Researcher: The target is the addiction module antidote protein HigA from Leptospira: MSKKYNPHPGNILRDYLDEIGVSQYKLAAETGIPRSNLSNLILGKRSVTPEIAMRLGKFFGQTPKFWLNLQATHDLFEVQNVHGREIDKIRKYSEAV

The starting binder is an antibody Fv, numbered sequentially along each chain: VH: QVQLQESGPGLVKPSETLSLTCTVSGFSIKKANWHWVRQAPGKGLEWLGVIDYKEEAYYNTPFTSRLTISVDTSKNQFSLKLSSVTAADTAVYYCARDEDPTIQHWGQGTLVTVSS VL: EIVLTQSPDFQSVTPKEKVTITCRASQSVGSNLHWYQQKPDQSPKLLIKHATELLSGIPSRFSGSGSGTDFTLTINSLEAEDAATYYCQQSNTILWTFGQGTKLEIK

Predicted complex (target, then binder):
């Protein structure tokens, strides 16, 4: 398969904001996340940190793990794309009796 | 090129409302956030507030009860109203475009004097 | 409210000298600290954003450093046209604040 769709959590955040009609400015005002951090997150230039996840979770009525899991999924997919061939060669540890 | 120009009365009586308009040319007002900043004579810059692209306004804490910022998209303008003015409100007032999160485009500024 | 305190308030300087202006925030602002220059009867002009990022068209003699609470604007070799008032501004919150300003004059 081609290099696959791997949405950054920022893409999901942008889509949410557009859907509910909330500006990035209002999100910053309500969550206390600095505007440059939100802007960079939406552009895919910044990762979701635990603090960002907690603040977004509170505002949107989600658990912080929702946002952290989006980030983790994105990061694992990126590692597979860059290093997957090398990683696929690693043998599972086996225990001898 | 983006240009901003403040307009309004240069003299306002105490207890009345200061009203200014910023006319934006070369850029759609609906596509950015817009600030008001003032500077009393010989003093520093004071941030007053901002209106975002969804037309929600946010004000510096001392001004929350007196300040209104609004947008007129049909005229590509945004406005400031500051009620119950005193001599302490005498200042040069600047309108500005938000450059996320700085200001790179300022109006020329307009002096408003509060005096009897 | 995040208070920004600049030092010094005023400095008289000789051309070609190195000038250092500081800005101290009452709480951490990360790298969300910006520097403006304002000449008499003019609108402010952004010089540096995010503590260290020099804007296009600004002379390379200007530089910024710092993070958190302590920030510095440096003019490496002062020129006559650099006589102005300099302000720091924080954007760590949506309630922006400016420092009180530092006025530079030429001896």
């Amino acid at each position: 398969m081609s290099k696959k769709y791997n949405p950054h959590p920022g893409n999901i955040l942008r889509d949410y904001l557009d859907e509910i009609g909330v500006s990035q400015y209002k999100l910053a005002a309500e969550t206390g996340i600095p505007r440059s951090n939100l802007s960079n997150l939406i552009l895919g230039k910044r990762s979701v940190t635990p603090e960002i996840a907690m603040r977004l979770g509170k505002f949107f009525g989600q658990t912080p793990k929702f946002w952290l899991n989006l980030q983790a999924t994105h990061d694992l997919f990126e590692v597979q794309n860059v290093h997957g061939r090398e990683i696929d060669k690693i043998r599972k540890y086996s225990e001898a009796v | 090129q983006v240009q901003l120009q403040e307009s309004g009365p240069g003299l306002v009586k105490p207890s009345e409302t200061l009203s200014l308009t910023c006319t934006v040319s070369g850029f759609s007002i609906k596509k950015a956030n817009w600030h008001w900043v003032r500077q009393a004579p010989g003093k520093g810059l004071e941030w007053l507030g901002v209106i975002d692209y969804k037309e929600e306004a946010y004000y510096n804490t001392p001004f929350t009860s007196r300040l209104t910022i609004s947008v007129d998209t049909s005229k590509n303008q945004f406005s400031l109203k500051l009620s119950s003015v005193t001599a302490a409100d005498t200042a040069v007032y600047y309108c500005a475009r938000d450059e996320d999160p700085t200001i790179q485009h300022w109006g020329q500024g307009t002096l408003v004097t509060v005096s009897s | 409210e995040i208070v920004l305190t600049q030092s010094p308030d005023f400095q008289s300087v000789t051309p070609k000298e190195k000038v250092t202006i500081t800005c101290r925030a009452s709480q951490s602002v990360g790298s969300n600290l910006h520097w403006y220059q304002q000449k008499p009867d003019q609108s402010p002009k952004l010089l540096i954003k995010h503590a260290t990022e020099l804007l296009s068209g600004i002379p390379s003699r200007f530089s910024g450093s710092g993070s958190g609470t302590d920030f510095t604007l440096t003019i490496n070799s002062l020129e006559a046209e650099d006589a102005a008032t300099y302000y720091c501004q924080q954007s760590n919150t949506i309630l922006w604040t400016f420092g009180q300003g530092t006025k530079l004059e030429i001896k």

Where do they meet?

Modeller: Every structure and outcome here is a model's prediction, with no experiment behind it. The site spans helices and loops from target Gly21 to Ser39. Heavy CDR2 lies against target Gly21, Ser23 through Lys26, and Ala29, and light Ile94 joins it around target Tyr25. Heavy Asp98 and Asp100 form salt bridges with target Arg35.

Researcher: The first round puts aspartate in place of light Asn32, a CDR1 residue hydrogen-bonded to target Ser36. What happens?

Modeller: The substitution is predicted to be beneficial, and this variant becomes the parent sequence, the one later rounds build on. Aspartate keeps the hydrogen bond, while heavy Asn33 eases away from target Tyr25. A charged carboxylate may accept the serine's hydrogen bond better than an amide does.

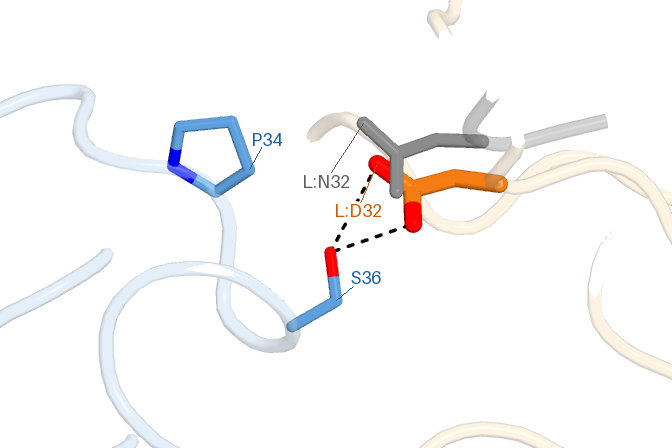
Aspartate (orange) in place of light Asn32 (gray), with target Pro34 and Ser36 (blue). Only one of the repeated predictions is pictured each time, with dashes for its possible hydrogen bonds; only those that persist from model to model count as bonds in the text.

Researcher: Heavy Tyr53 in CDR2 rests on target Ser23 and hydrogen-bonds to the backbone of target Gln24. What about valine in its place?

Modeller: That is predicted to be neutral, so the parent sequence stays. Valine loses the hydrogen bond and only grazes target Ser23, which suggests that the tyrosine's contacts are not essential.

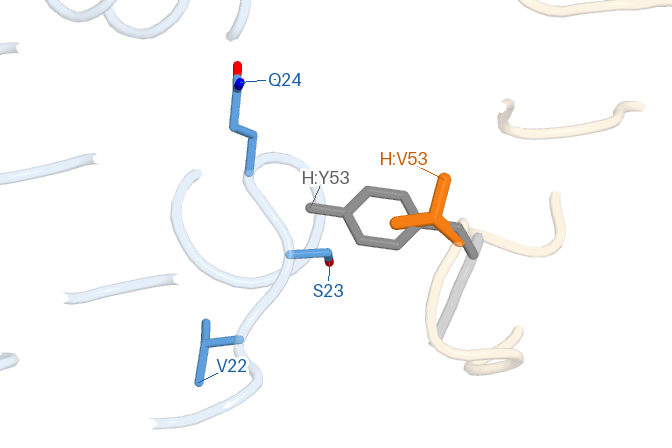
Valine in place of heavy Tyr53, with target Val22, Ser23 and Gln24.

Researcher: And glutamate in place of heavy Pro101, which just brushes target Arg35 from CDR3?

Modeller: It is expected neither to help nor to hurt, and proline remains. Glutamate lies against target Arg35 and Ser36 and hydrogen-bonds to the latter's backbone, but heavy Asp100 loses its salt bridge to that arginine. The gains and the loss may cancel.

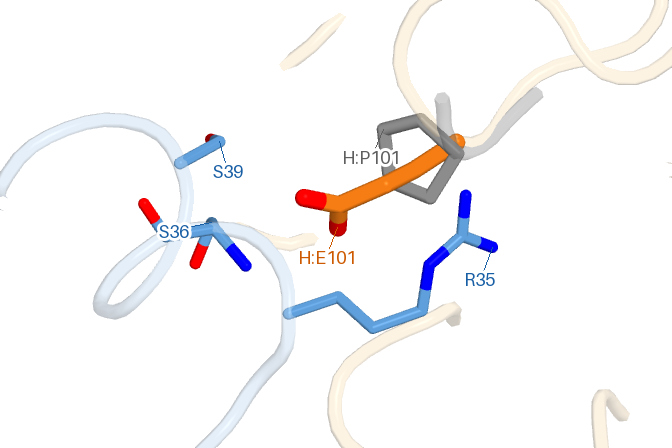
Glutamate in place of heavy Pro101, with target Arg35, Ser36 and Ser39.

Researcher: How does histidine fare in place of heavy Tyr53, the contact for target Ser23 and Gln24?

Modeller: This variant is inferior by the score and is set aside. Histidine still sits against target Ser23 but lacks the bond to Gln24. Valine lacks it too, at no evident cost, so that loss alone is no explanation. Perhaps a polar imidazole is costly to shield from water when it has no bonding partner.

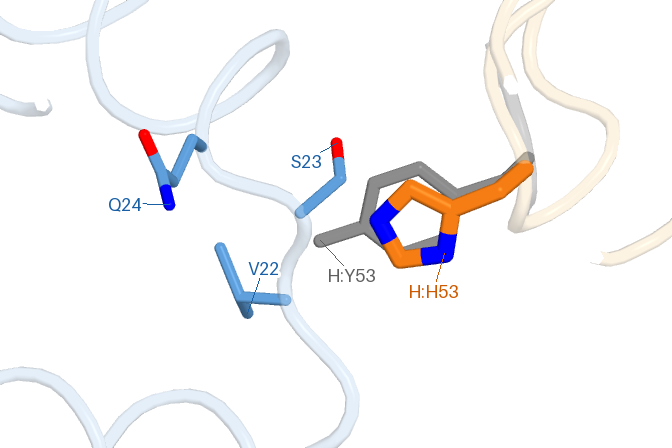
Histidine in place of heavy Tyr53, with target Val22, Ser23 and Gln24.

Researcher: Heavy Asp98 in CDR3 forms a salt bridge with target Arg35. What does tyrosine do in its place?

Modeller: It is predicted to be strongly deleterious, so aspartate stays. The model finds no reliable placement for the antibody. Tyrosine removes a negative charge and adds a bulky ring, and either could upset the pairing with the arginine.

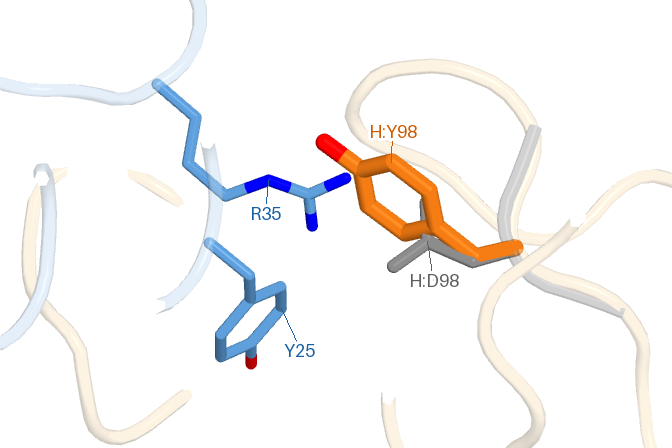
Tyrosine in place of heavy Asp98, overlaid on the parent's pose, with target Tyr25 and Arg35.

Researcher: Next is proline in place of heavy Asn33, a CDR1 residue now in only faint contact with target Tyr25 and Arg35.

Modeller: That is expected to hurt and is not kept. Proline does settle against target Tyr25, so the contacts do not explain the result. Its ring restricts the backbone and removes an amide hydrogen, which might strain the loop.

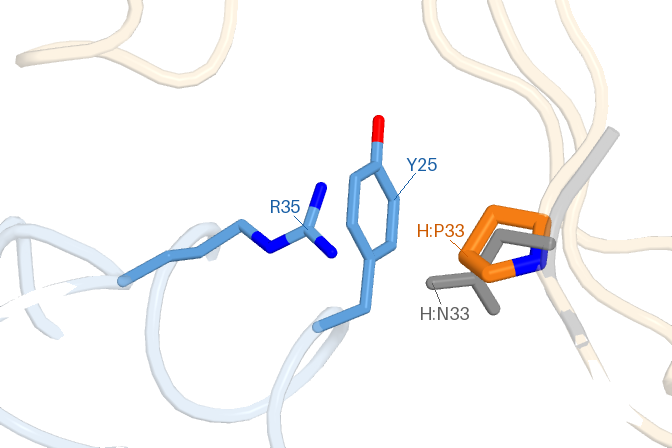
Proline in place of heavy Asn33, with target Tyr25 and Arg35.

Researcher: What about tryptophan in place of heavy Pro101, at its glancing contact with target Arg35?

Modeller: By the model, this variant is far less likely to bind, and it is dropped. Tryptophan spreads over target Arg35, Ser36 and Ser39, while heavy Asp100 loses its salt bridge and light Ile94 leaves target Ala28. The large ring probably crowds the site and displaces its neighbours.

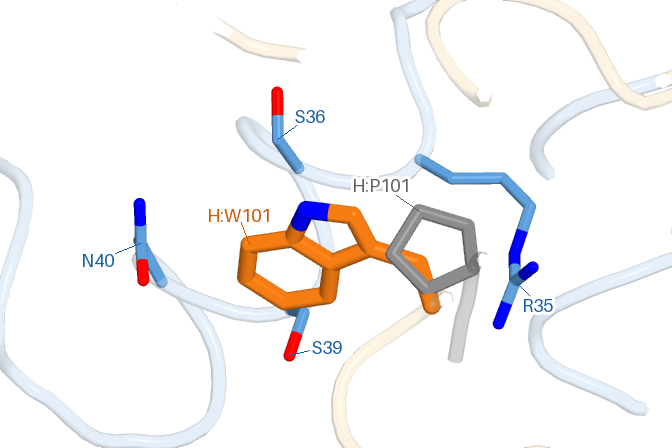
Tryptophan in place of heavy Pro101, with target Arg35, Ser36, Ser39 and Asn40.

Researcher: And threonine in place of that same heavy Pro101, beside target Arg35?

Modeller: Threonine is predicted to be helpful and joins light Asp32 in the parent sequence. It makes fuller contact with target Arg35. The heavy Asp100 salt bridge disappears, as it does with glutamate and tryptophan, so that loss cannot account for their differing outcomes. A small polar side chain seems to fit against the arginine without crowding it.

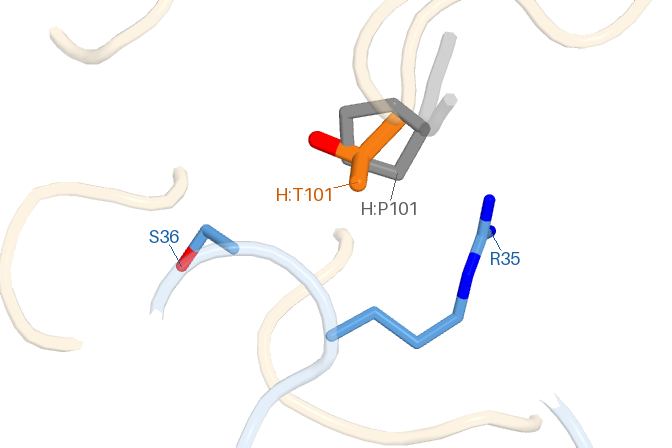
Threonine in place of heavy Pro101, with target Arg35 and Ser36.

Researcher: Heavy Glu56 in CDR2 makes a salt bridge with target Lys26. What follows from proline in its place?

Modeller: The substitution is predicted to be very harmful, and glutamate is retained. No dependable binding arrangement emerges. Proline cannot pair with the lysine and may also distort the loop, and this round cannot separate those effects.

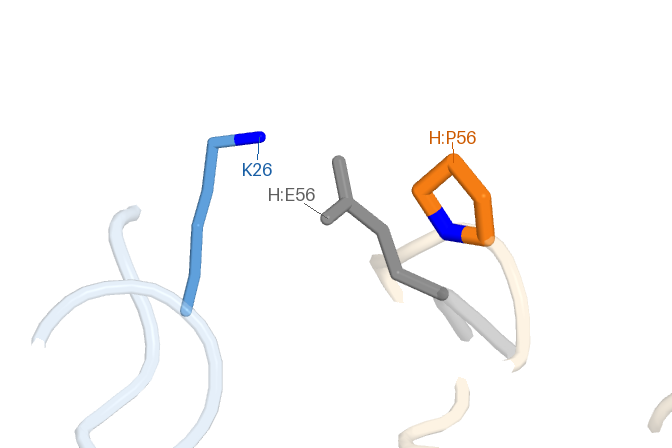
Proline in place of heavy Glu56, overlaid on the parent's pose, with target Lys26.

Researcher: What about arginine in place of heavy Asp98, the salt-bridge partner of target Arg35?

Modeller: It is expected to hurt badly and is rejected. The antibody's position on the target becomes uncertain. A positive charge facing target Arg35 would probably repel it. Together with the tyrosine result, this suggests a need for a compact acidic residue here.

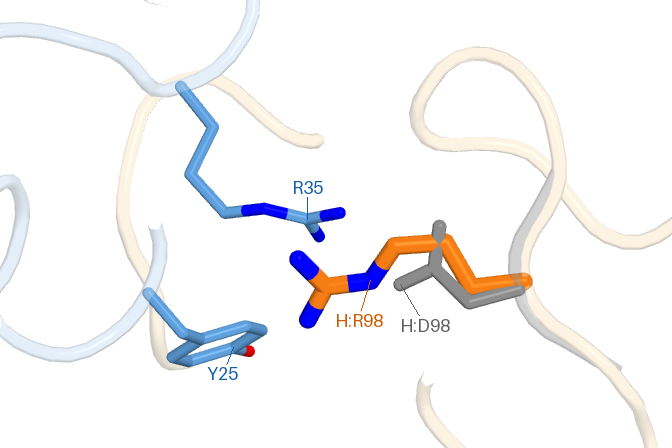
Arginine in place of heavy Asp98, overlaid on the parent's pose, with target Tyr25 and Arg35.

Researcher: Heavy Thr101 now leans on target Arg35. How does leucine do in its place?

Modeller: By the score it is far inferior, so threonine stays. There is no trustworthy complex to read contacts from. Like tryptophan, leucine is larger and more hydrophobic than threonine, whereas flexible, charged glutamate is tolerated. This polar patch appears to disfavor nonpolar bulk.

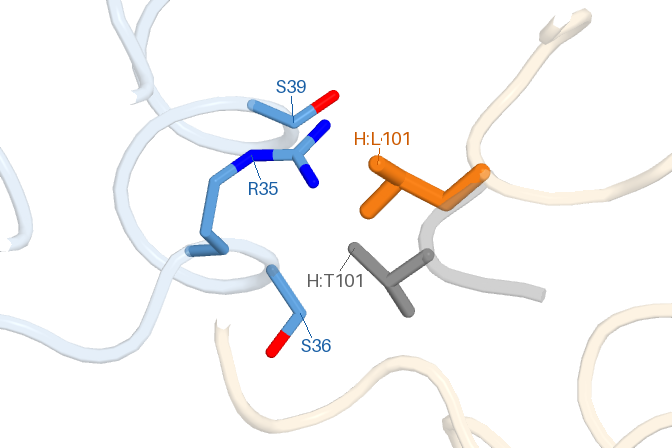
Leucine in place of heavy Thr101, with target Arg35, Ser36 and Ser39.

Researcher: Light Ile94 in CDR3 touches target Tyr25, Ala28 and Ala29, and its backbone hydrogen-bonds to that tyrosine. What about leucine in its place?

Modeller: Leucine is predicted to be highly deleterious and is not adopted. It keeps the backbone bond and the contacts with target Tyr25 and Ala29 but loses Ala28. Heavy Tyr58 also comes off target Ala29, while heavy Thr101 gains contact with target Ser36. The two side chains are isomers, so shape is the likely cause: branching next to the backbone may let isoleucine fit this helix more closely.

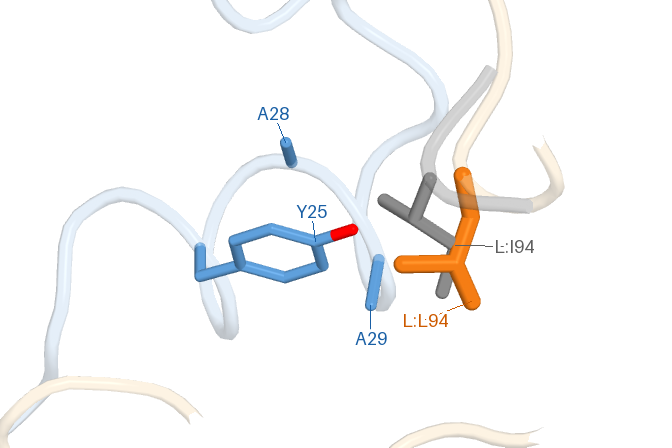
Leucine in place of light Ile94, with target Tyr25, Ala28 and Ala29.

Researcher: And threonine in place of heavy Ala57, a CDR2 residue with no consistent target contact?

Modeller: That is predicted to be harmless but no gain, leaving the parent sequence unchanged. Threonine does not engage the target either. Although both its neighbours in the chain do, this side chain probably points elsewhere.

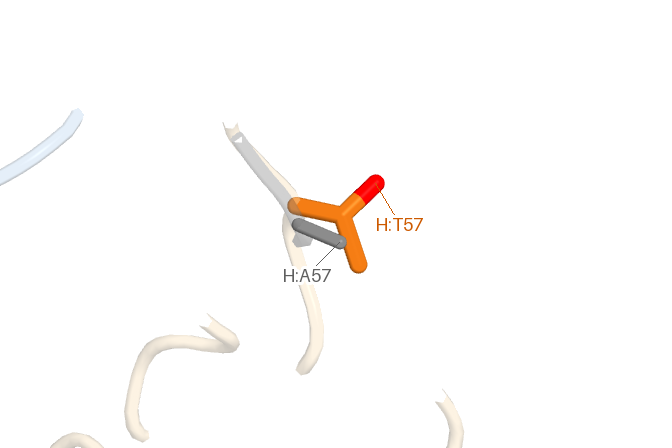
Threonine in place of heavy Ala57, with no target residue near enough to draw.

Researcher: Light Ser91 in CDR3 also lacks a stable contact with HigA. What does asparagine do in its place?

Modeller: The variant is about as likely to bind as the parent sequence, by the model, and serine stays. Asparagine forms no lasting contact, so exchanging these small polar residues presumably leaves the interface much as it is.

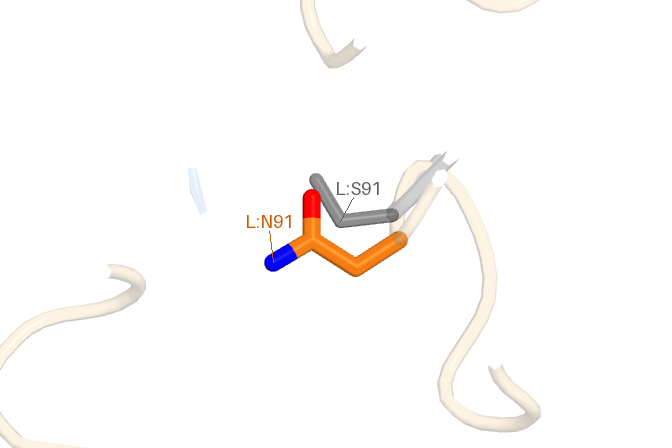
Asparagine in place of light Ser91, with no target residue near enough to draw.

Researcher: Heavy Asp52 in CDR2 hydrogen-bonds to target Ser23 and lies against target Tyr25. What about methionine in its place?

Modeller: It is expected to hurt severely and is discarded. The model cannot place the antibody with confidence. Methionine is longer and a poor hydrogen-bond acceptor, so it probably gives up the serine bond and fits awkwardly beside the tyrosine.

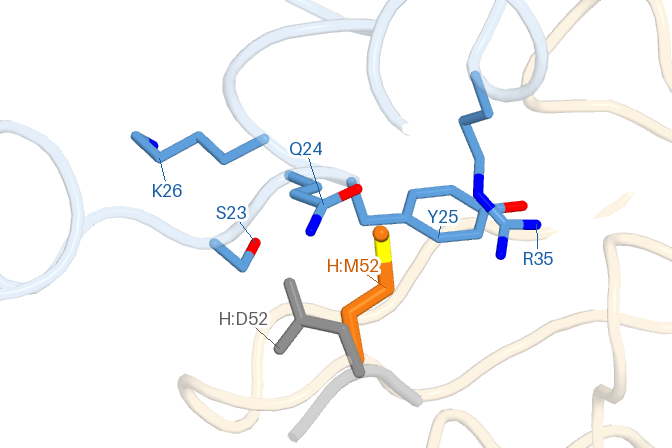
Methionine in place of heavy Asp52, overlaid on the parent's pose, with target Ser23, Gln24, Tyr25, Lys26 and Arg35.

Researcher: Next is methionine in place of heavy Ile103, which sits in CDR3 without regularly touching the target.

Modeller: This is predicted to be neutral, and isoleucine remains. Methionine makes no steady contact either, which may be why one hydrophobic residue can stand in for the other.

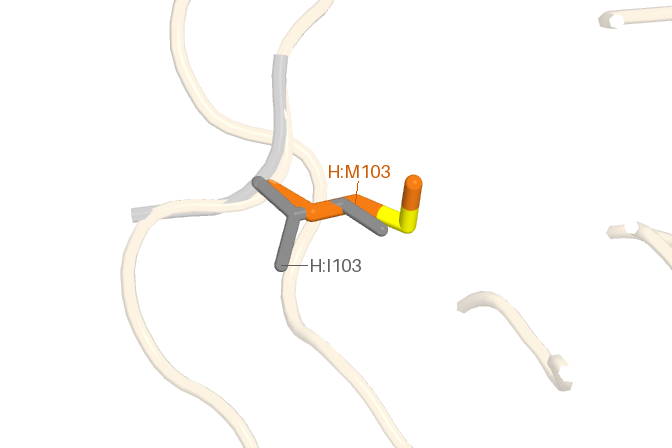
Methionine in place of heavy Ile103, with no target residue near enough to draw.

Researcher: How about glutamine in place of heavy Asp52, against target Ser23 and Tyr25?

Modeller: By the model, that variant is much less likely to bind, so aspartate stays. No well-defined complex results. Glutamine can form hydrogen bonds, so polarity alone seems insufficient. Both it and methionine are longer than aspartate and uncharged, which points to short reach, negative charge or both as the requirement.

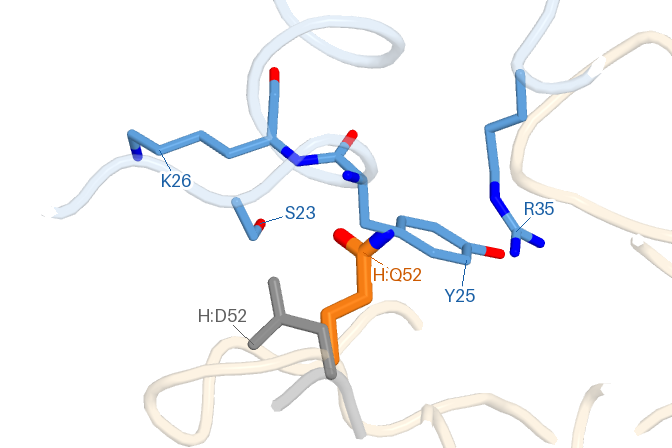
Glutamine in place of heavy Asp52, overlaid on the parent's pose, with target Ser23, Tyr25, Lys26 and Arg35.

Researcher: Light Trp96 in CDR3 only skims target Tyr25 and Arg35. What happens with leucine in its place?

Modeller: Leucine is predicted to be beneficial and enters the parent sequence. It makes just a marginal contact with target Tyr25, while heavy Asp52 now nestles against target Ser23 as well as hydrogen-bonding to it. Leucine's own contacts do not explain the gain. Removing the bulky ring may let the surrounding loops settle onto the target.

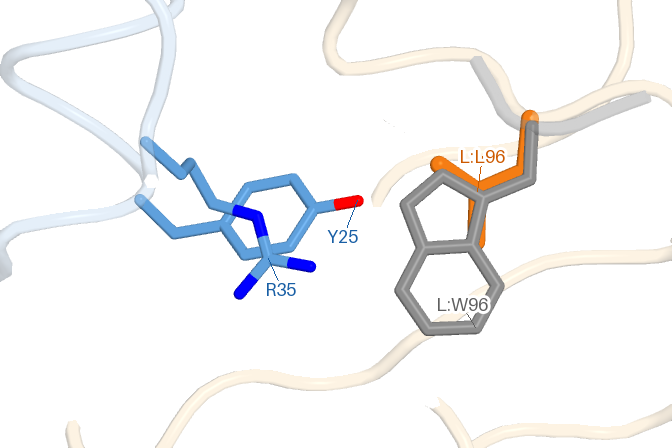
Leucine in place of light Trp96, with target Tyr25 and Arg35.

Researcher: Which design is best overall?

Modeller: The one with aspartate in place of light Asn32, threonine in place of heavy Pro101 and leucine in place of light Trp96. It is far superior to the start by the score, and its interface is predicted with confidence. Its sequence is: VH: QVQLQESGPGLVKPSETLSLTCTVSGFSIKKANWHWVRQAPGKGLEWLGVIDYKEEAYYNTPFTSRLTISVDTSKNQFSLKLSSVTAADTAVYYCARDEDTTIQHWGQGTLVTVSS VL: EIVLTQSPDFQSVTPKEKVTITCRASQSVGSDLHWYQQKPDQSPKLLIKHATELLSGIPSRFSGSGSGTDFTLTINSLEAEDAATYYCQQSNTILLTFGQGTKLEIK

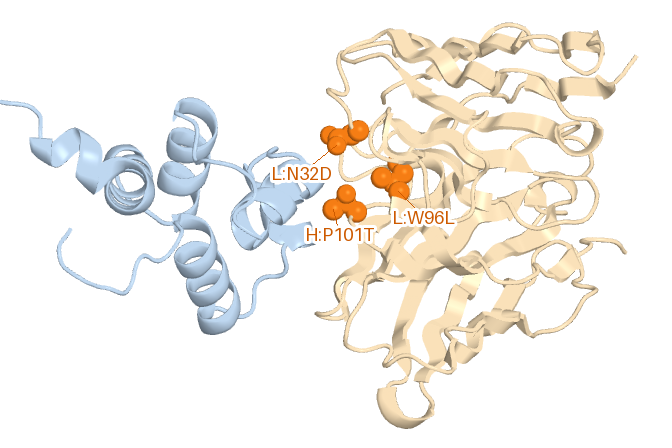
The final complex, with HigA pale blue, the antibody pale orange and the side chains that differ from the start as orange spheres.

Researcher: What does this target want from a binder?

Modeller: The predictions favor acidic residues facing its basic side chains and serines: heavy Asp98 at target Arg35, heavy Asp52 at target Ser23 and light Asp32 at target Ser36. Heavy Glu56 at target Lys26 fits that pattern, though its only comparison is with proline. Around target Tyr25, Ala28 and Ala29, they favor closely fitting hydrophobic side chains, notably light Ile94, alongside heavy Val50 and Tyr58. Small, polar threonine suits heavy position 101, against target Arg35 and Ser36, and leucine is preferred to tryptophan at light position 96.

They argue against longer, nonacidic replacements for heavy Asp52 or Asp98, hydrophobic bulk at heavy position 101, leucine at light position 94, and proline at heavy positions 33 and 56. Heavy position 53 tolerates valine but fares worse with histidine, and the modest substitutions at positions without steady target contacts change little. Across the site, the predictions favor matching charge and shape over simply adding contacts.